Researcher: The target is the Antitoxin SocA-like Panacea domain-containing protein: MNKQYLEYLVGFVAAYAQEIGISLSKTQVVKFLYLADLFYAREYKKTLSNWPWRYWHYGPYCTEAVESIKKAHQKSLIFVEEGLEGELFIKGSRFHSEKYERHIPAEVSSPLKYYIKTFAGDLTGLLNYIYSETEPMLEADYGDYLDFSTAQKLPPLKKIHLPRMSKERRKKCRALIERIVSRREQILKNRKPLCLSPEVLKIVEKAYRIWDEEEASSELE

The starting nanobody, numbered sequentially along its chain, is: QVQLVESGGGLVQAGGSLRLSCAASGSISSNNIMGWYRQAPGKERELVAAIIRTGYAKYADSVKGRFTISRDNAKNTVYLQMNSLKPEDTAVYYCNFLNLPPGYGLSNIEQYWGKGTPVTVSS

In silico complex, binder last:
Amino acid sequence: MNKQYLEYLVGFVAAYAQEIGISLSKTQVVKFLYLADLFYAREYKKTLSNWPWRYWHYGPYCTEAVESIKKAHQKSLIFVEEGLEGELFIKGSRFHSEKYERHIPAEVSSPLKYYIKTFAGDLTGLLNYIYSETEPMLEADYGDYLDFSTAQKLPPLKKIHLPRMSKERRKKCRALIERIVSRREQILKNRKPLCLSPEVLKIVEKAYRIWDEEEASSELE
Amino acid sequence: QVQLVESGGGLVQAGGSLRLSCAASGSISSNNIMGWYRQAPGKERELVAAIIRTGYAKYADSVKGRFTISRDNAKNTVYLQMNSLKPEDTAVYYCNFLNLPPGYGLSNIEQYWGKGTPVTVSS
């Protein structure tokens, strides 16, 4: 049921990336698993995984996502190769993406394909999107566990229409949307590009990856 | 703010050795990258070596096997051991510090530079 289903989600991400000619790092797969839960929560107000995602050093993180990748590898559903900097790359999958997709809600698999293609090979772009465009991260502070009840299919703020809701719930939803939009604008205003060579950027990414893995075992709230 | 104090430069004959040190102080993130760049007259500043908290290090091809970067995390100090020096290594060497804030993508990475320490390798 739940764990095997999530390993098939990992298989789907790996298979689709392979089919479009892209290798994904373990870190990128973790972020796409976060997006899968986001897309499900935008429809159903709960995550697909029920994993305790948190706002960590290198974006949304949980050890359960890493363990799901390890299990998919152990079951030979995905193939892994070590890169020059020691990071692990998912090279591909045992099955075509269509075989895994049968087990994944279309509300998850369809947008996931789009974002895998959009951010393939661009972890920085993927993280920027996650920080500035995803509701659980926008509503959280560093160290928080993420609240996926904030996930919504948001129209433009000035055209928000929320039928079939009580007056109180409509007010709460609009207040949430306004905070999300304001927080996003603050993040984008404060983001400052730092010109680092590709060589240095790889070192930066390695430093953040290691930091997440070390700190995730510390049982923080 | 992060302050960097460099030491260890000077004049040395080809084939000789020098050891550079750079101590960092101030508002230091537990996740940071320390390193060395160099700039010869008329040339652009180039990376020599960088090291992260765990000891993983990256070197420019021109110095591999001759230079060793290391760090003392308790003192927030980075060292560059320069062996088998060549006249081509003559440059001003700059300590570089990248302060890596939590939540990559939310806050800018902060970059700090030392004042530079001259190294002259005579033939």
């Amino acid at each position: 049921m739940n764990k095997q289903y999530l390993e098939y989600l990992v298989g789907f991400v790996a298979a689709y990336a392979q089919e479009i000619g892209i290798s994904l790092s373990k870190t990128q797969v973790v972020k796409f698993l976060y997006l899968a839960d986001l897309f499900y929560a935008r429809e159903y107000k709960k995550t697909l995984s029920n994993w305790p995602w948190r706002y960590w050093h290198y974006g949304p993180y949980c050890t359960e996502a890493v363990e799901s990748i390890k299990k998919a590898h152990q079951k030979s559903l995905i193939f892994v190769e070590e890169g020059l900097e020691g990071e692990l790359f998912i090279k591909g999958s045992r099955f075509h993406s269509e075989k895994y997709e049968r087990h994944i809600p279309a509300e998850v698999s369809s947008p996931l394909k789009y974002y895998i293609k959009t951010f393939a090979g661009d972890l920085t772009g993927l993280l920027n999107y996650i920080y500035s465009e995803t509701e659980p991260m926008l509503e959280a502070d560093y160290g928080d566990y993420l609240d996926f009840s904030t996930a919504q299919k948001l129209p433009p703020l000035k055209k928000i229409h929320l039928p079939r809701m009580s007056k109180e719930r409509r007010k709460k939803c609009r207040a949430l949307i306004e905070r999300i939009v304001s927080r996003r604008e603050q993040i984008l205003k404060n983001r400052k590009p730092l010109c680092l060579s590709p060589e240095v950027l790889k070192i930066v990414e390695k430093a953040y990856r290691i930091w997440d893995e070390e700190e995730a075992s510390s049982e923080l709230e | 703010q992060v302050q960097l104090v460099e030491s260890g430069g000077g004049l040395v004959q080809a084939g000789g050795s020098l050891r550079l040190s750079c101590a960092a102080s101030g508002s230091i993130s537990s996740n940071n990258i320390m390193g060395w760049y160099r700039q010869a007259p008329g040339k652009e500043r180039e990376l020599v070596a960088a090291i992260i908290r765990t000891g993983y290090a990256k070197y420019a091809d021109s110095v591999k096997g001759r230079f060793t970067i290391s760090r003392d995390n308790a003192k927030n100090t980075v060292y560059l051991q320069m062996n088998s020096l060549k006249p081509e290594d003559t440059a001003v060497y700059y300590c570089n510090f990248l302060n890596l804030p939590p939540g990559y993508g939310l806050s800018n990475i902060e970059q700090y530079w030392g004042k530079g320490t001259p190294v002259t390798v005579s033939s």

Modeller: All structures and outcomes here are computed predictions, untested by experiment.

Researcher: Binder Asn31 touches target Ala207 and Trp211, and binder Pro102 touches target Tyr142 and Trp211. Should I prioritize asparagine 31 to histidine with proline 102 to leucine?

Modeller: Yes, predicted binding rises, making this the incumbent. His31 meets target His57 and Trp211, while Leu102 forms backbone hydrogen bonds with target His57 and Tyr142. Either substitution could be responsible.

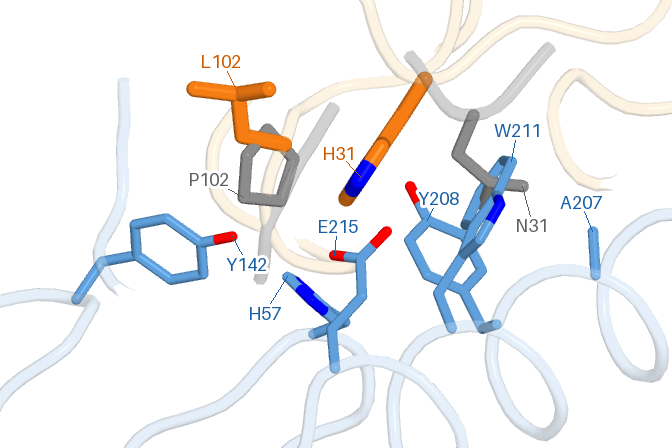
Asparagine 31 to histidine and proline 102 to leucine near target His57, Tyr142 and Trp211, with old side chains gray, new ones orange and target residues blue. The close-ups each come from a single predicted structure, whose polar contacts are dashed; some don't hold up in repeat predictions, and the text doesn't count them.

Researcher: Binder Ile33 and Ala50 touch target Ile203; binder Tyr104 engages target His57, Tyr58 and Tyr208. Would isoleucine 33 to valine, alanine 50 to tryptophan and tyrosine 104 to aspartate strengthen binding?

Modeller: Yes, modelled binding strengthens, and this becomes the incumbent. Trp50 spans target Ile203 and Lys206, and binder Leu106 reaches target Leu127. That packing may outweigh Val33's looser fit and Asp104's lack of lasting contact.

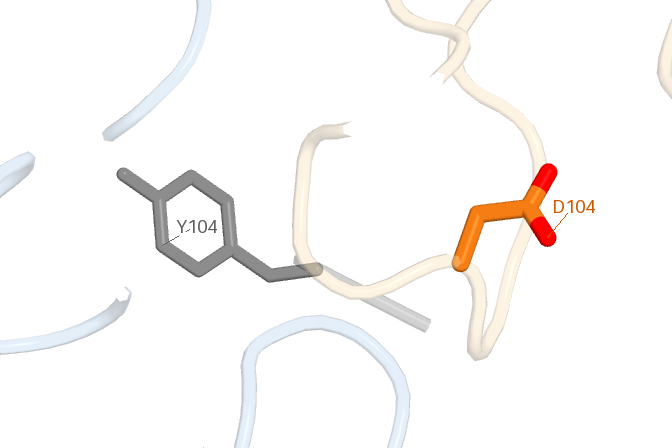
Tyrosine 104 to aspartate, with the old binder overlaid on the new pose and no target residue nearby.

Researcher: Binder Tyr56 hydrogen-bonds to target Lys206; binder Leu106 rests against target Leu127 and Tyr131. True or false: tyrosine 56 to aspartate with leucine 106 to lysine would favor binding.

Modeller: False; predicted binding falls sharply, and no reliable placement emerges. Both put charge where bulky groups were packed, which is probably costly.

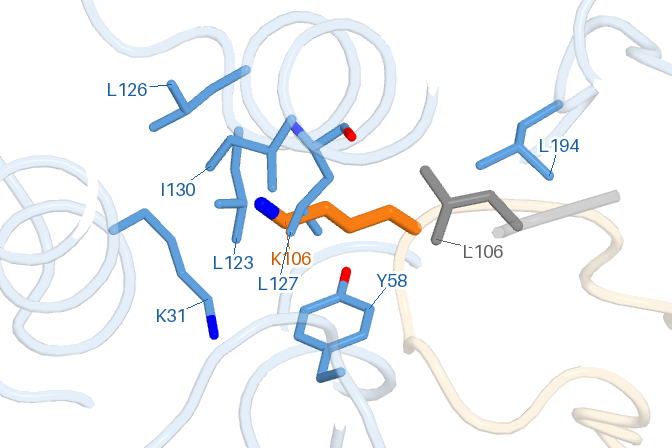
Leucine 106 to lysine, overlaid on the earlier pose near target Tyr58 and Leu127.

Researcher: Binder His31 hydrogen-bonds to target Glu215, binder Trp50 covers target Ile203, and binder Lys58 touches target Glu85. Should I prioritize histidine 31 to isoleucine, tryptophan 50 to alanine and lysine 58 to glutamate?

Modeller: No, expected binding drops steeply, with the pose uncertain. Lost tryptophan packing and repulsion from target Glu85 are plausible causes.

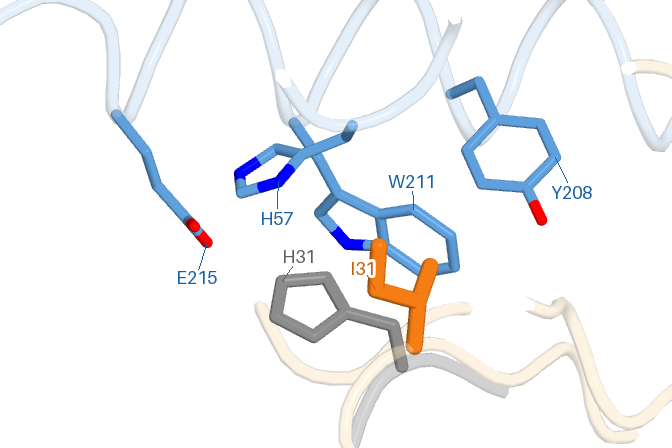
Histidine 31 to isoleucine, overlaid on the earlier pose near target Trp211 and Glu215.

Researcher: Binder Val33 grazes target Ile203, which binder Trp50 covers, and binder Gly105 brushes target Tyr131. Would valine 33 to asparagine, tryptophan 50 to valine and glycine 105 to methionine strengthen binding?

Modeller: No, it is predicted to weaken greatly, without a dependable pose. Valine may cover too little surface, and methionine may crowd the CDR3 loop.

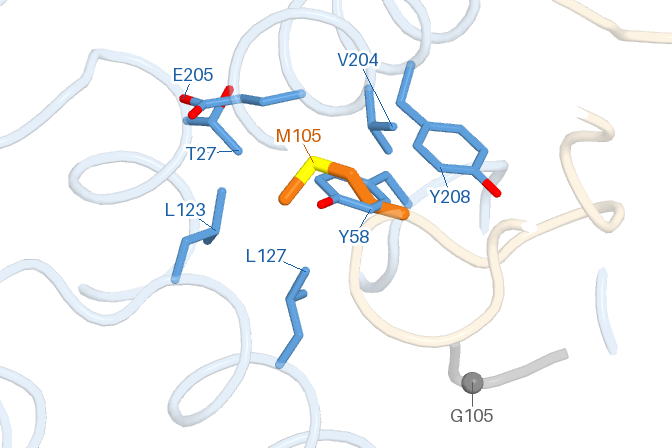
Glycine 105 to methionine, overlaid on the earlier pose near target Tyr58 and Tyr208.

Researcher: Binder Lys58 touches target Glu85; binder Leu100 nestles against target Val204, Tyr208 and Trp211. True or false: lysine 58 to leucine with leucine 100 to aspartate would favor binding.

Modeller: False; computed binding is far worse and the placement unresolved. Burying a carboxylate against that hydrophobic patch is probably unfavorable, and losing lysine's charge may contribute.

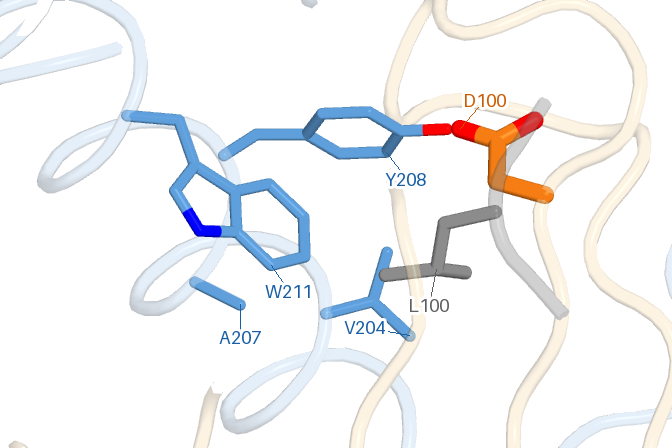
Leucine 100 to aspartate, overlaid on the earlier pose near target Val204, Tyr208 and Trp211.

Researcher: Binder His31, Trp50 and Leu102 contact target Glu215, Ile203 and Tyr142, respectively. Should I prioritize histidine 31 to isoleucine, tryptophan 50 to alanine and leucine 102 to proline?

Modeller: No, predicted binding falls a long way. The binder shifts: Ile31 and Pro102 touch target Trp211, but the hydrogen bond to target Glu215 disappears and Ala50 scarcely reaches target Ile203. Those losses may explain it.

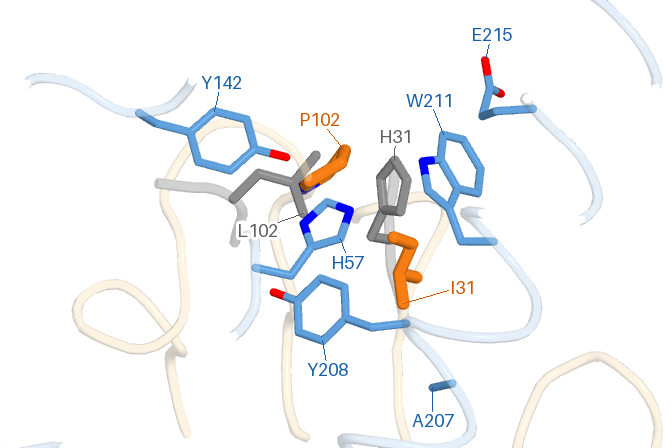
Histidine 31 to isoleucine and leucine 102 to proline near target Tyr142, Trp211 and Glu215.

Researcher: Binder Leu106 lies along the target helix bearing Leu127; binder Ile109 touches target Leu194 and Leu196. Would leucine 106 to methionine with isoleucine 109 to alanine strengthen binding?

Modeller: No, modelled binding weakens. Met106 gains backbone hydrogen bonds with target His57 and Tyr131, but Ala109 only skims target Leu196. Lost packing there, and hydrogen bonds lost elsewhere, may outweigh the gains.

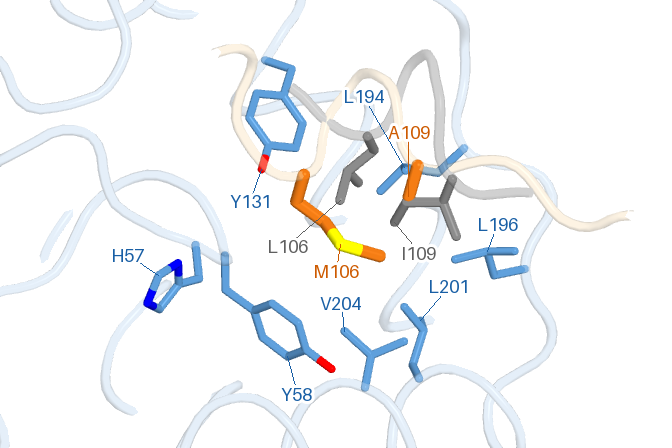
Leucine 106 to methionine and isoleucine 109 to alanine near target Tyr131, Leu194 and Leu196.

Researcher: Binder His31 contacts target Trp211 and Glu215, binder Thr54 grazes target Glu214, and binder Gln111 meets target Leu196. True or false: histidine 31 to tyrosine, threonine 54 to isoleucine and glutamine 111 to methionine would favor binding.

Modeller: False; predicted binding is much poorer. With no trustworthy pose, contacts cannot explain why.

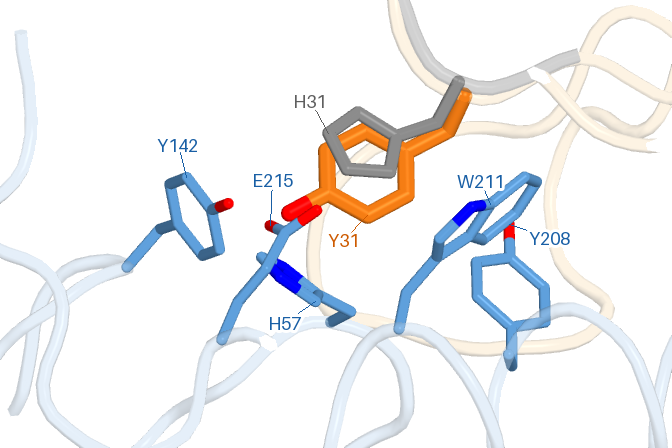
Histidine 31 to tyrosine, overlaid on the earlier pose near target Trp211 and Glu215.

Researcher: Binder Arg53 forms a salt bridge with target Glu215; binder Leu102 touches target His57 and Tyr142. Should I prioritize arginine 53 to asparagine with leucine 102 to proline?

Modeller: Yes, expected binding rises, and this becomes the incumbent. Asn53 hydrogen-bonds to target Trp211, Pro102 keeps leucine's partners, and binder Gly103 regains a backbone hydrogen bond with target His57. Proline may steady the loop, though its contribution is not isolated.

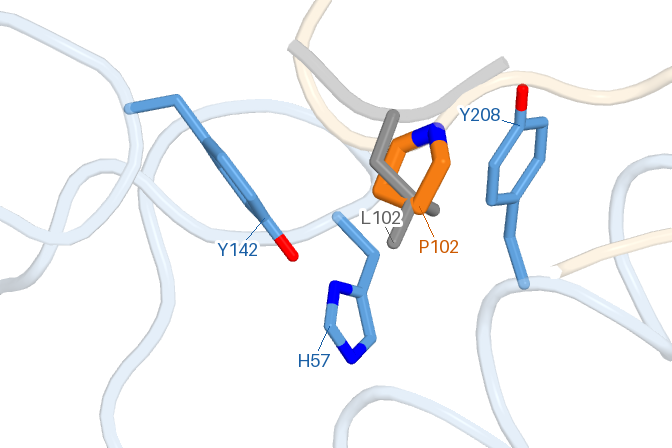
Leucine 102 to proline near target His57, Tyr142 and Tyr208.

Researcher: Binder Val33 lightly contacts target Ile203; binder Tyr56 lies against target Ile210 and hydrogen-bonds to target Lys206. Would valine 33 to leucine with tyrosine 56 to phenylalanine strengthen binding?

Modeller: No, it is predicted to weaken. Leu33 settles against target Ile203, and Phe56 keeps the ring contacts without the hydrogen bond. The missing hydroxyl may matter, although leucine could share the blame.

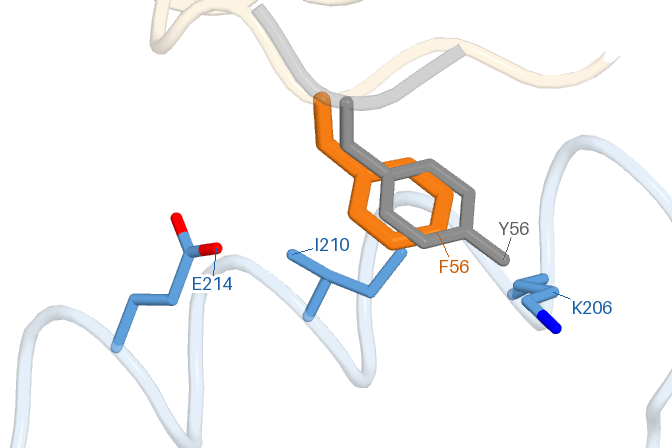
Tyrosine 56 to phenylalanine near target Lys206, Ile210 and Glu214.

Researcher: Binder Leu100 and Ile109 both touch target Tyr208. True or false: leucine 100 to arginine with isoleucine 109 to phenylalanine would favor binding.

Modeller: False; computed binding drops sharply, leaving no credible placement. Arginine's charge probably suits this nonpolar surface poorly, and phenylalanine may crowd it.

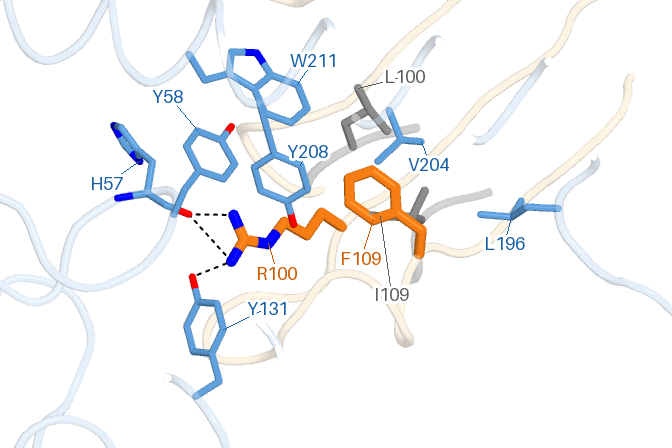
Leucine 100 to arginine and isoleucine 109 to phenylalanine near target Val204, Tyr208 and Trp211.

Researcher: Binder Trp50 covers target Ile203 and Lys206; binder Leu100 meets target Val204, Tyr208 and Trp211. Should I prioritize tryptophan 50 to serine with leucine 100 to phenylalanine?

Modeller: No, predicted binding falls greatly. Phe100 keeps those neighbors but loses a backbone hydrogen bond to target Tyr208, while Ser50 hardly reaches target Ile203. Both losses plausibly contribute.

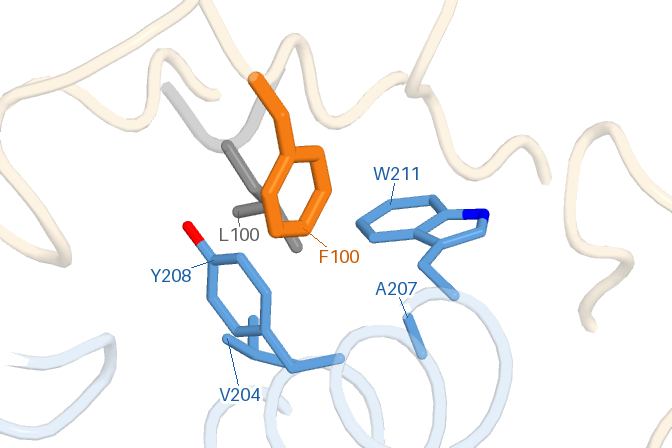
Leucine 100 to phenylalanine near target Val204, Tyr208 and Trp211.

Researcher: Binder Leu100 occupies that same patch, and binder Pro102 touches target His57 and Tyr142. Would leucine 100 to asparagine with proline 102 to valine strengthen binding?

Modeller: No, modelled binding becomes far weaker. Asn100 hydrogen-bonds to target Tyr208 but gives up the hydrophobic packing, and Val102 finds no stable partner. Neighboring backbone hydrogen bonds also vanish, suggesting a loosened CDR3.

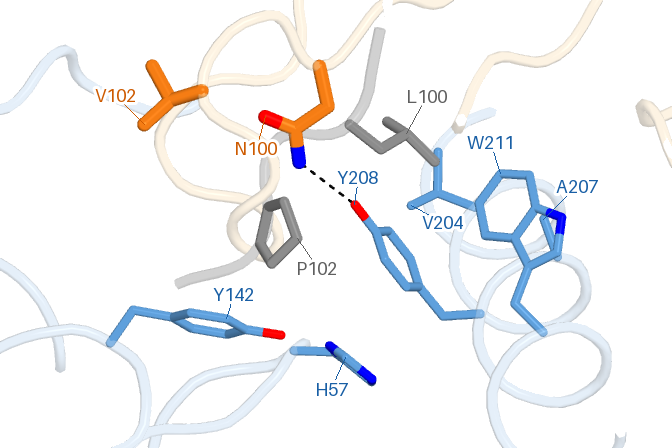
Leucine 100 to asparagine and proline 102 to valine near target His57, Tyr142 and Tyr208.

Researcher: Binder Ile52 and Leu100 contact target Trp211; binder Ile109 contacts target Leu194. True or false: isoleucine 52 to leucine, leucine 100 to alanine and isoleucine 109 to arginine would favor binding.

Modeller: False; expected binding is far lower, with no settled pose. Shrinking one hydrophobic contact and charging another probably undermines the interface.

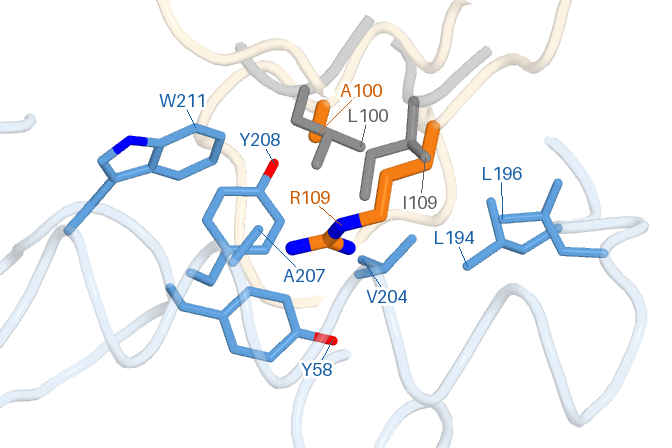
Isoleucine 109 to arginine and leucine 100 to alanine, overlaid on the earlier pose near target Leu194 and Tyr208.

Researcher: Binder Asn32 brushes target Trp211, binder Tyr56 contacts target Lys206, and binder Pro102 meets target Tyr142. Should I prioritize asparagine 32 to isoleucine, tyrosine 56 to serine and proline 102 to serine?

Modeller: No, predicted binding falls steeply, and the placement is doubtful. The serines may sacrifice aromatic packing and loop rigidity.

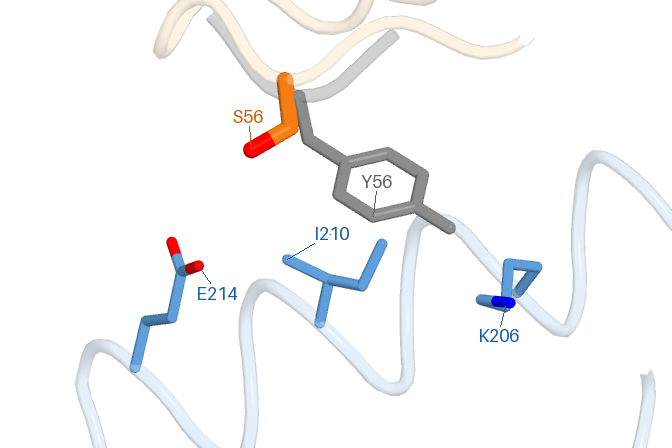
Tyrosine 56 to serine, overlaid on the earlier pose near target Lys206 and Ile210.

Researcher: Which design is best overall?

Modeller: The incumbent carrying His31, Val33, Trp50, Asn53 and Asp104, with Pro102 restored, has a confidently modelled interface and far better predicted binding than the start: QVQLVESGGGLVQAGGSLRLSCAASGSISSHNVMGWYRQAPGKERELVAWIINTGYAKYADSVKGRFTISRDNAKNTVYLQMNSLKPEDTAVYYCNFLNLPPGDGLSNIEQYWGKGTPVTVSS

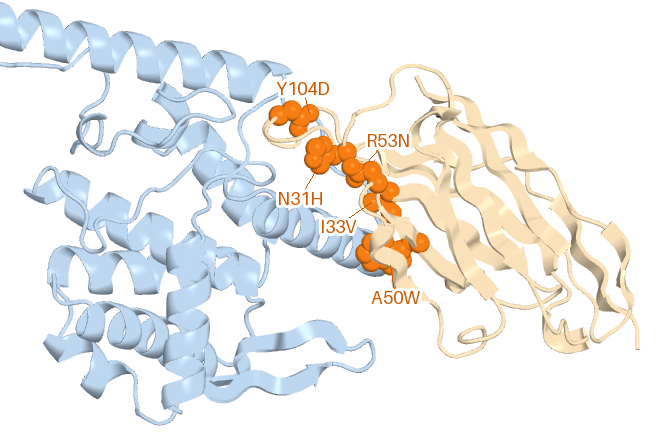
The final complex, with the target pale blue, the binder pale orange and side chains differing from the start as orange spheres.

Researcher: What does this target want from a binder?

Modeller: The predictions favor hydrophobic cover of the target helix from Ile203 to Trp211, supplied by a large aromatic at binder position 50, isoleucine at 52 and leucine at 100. Binder Leu106 and Ile109 extend that cover to target Leu127 and Leu194, while proline at binder position 102 accompanies backbone bonding to the target's His57 loop.

Around this core, they favor hydrogen bonds from binder His31, Asn53, Tyr56 and Lys58 to target Glu215, Trp211, Lys206 and Glu85, respectively. They disfavor shrinking binder positions 50, 56 or 109, replacing Leu100, and putting charge into the hydrophobic contacts. Because every design combines substitutions, these individual preferences remain inferences.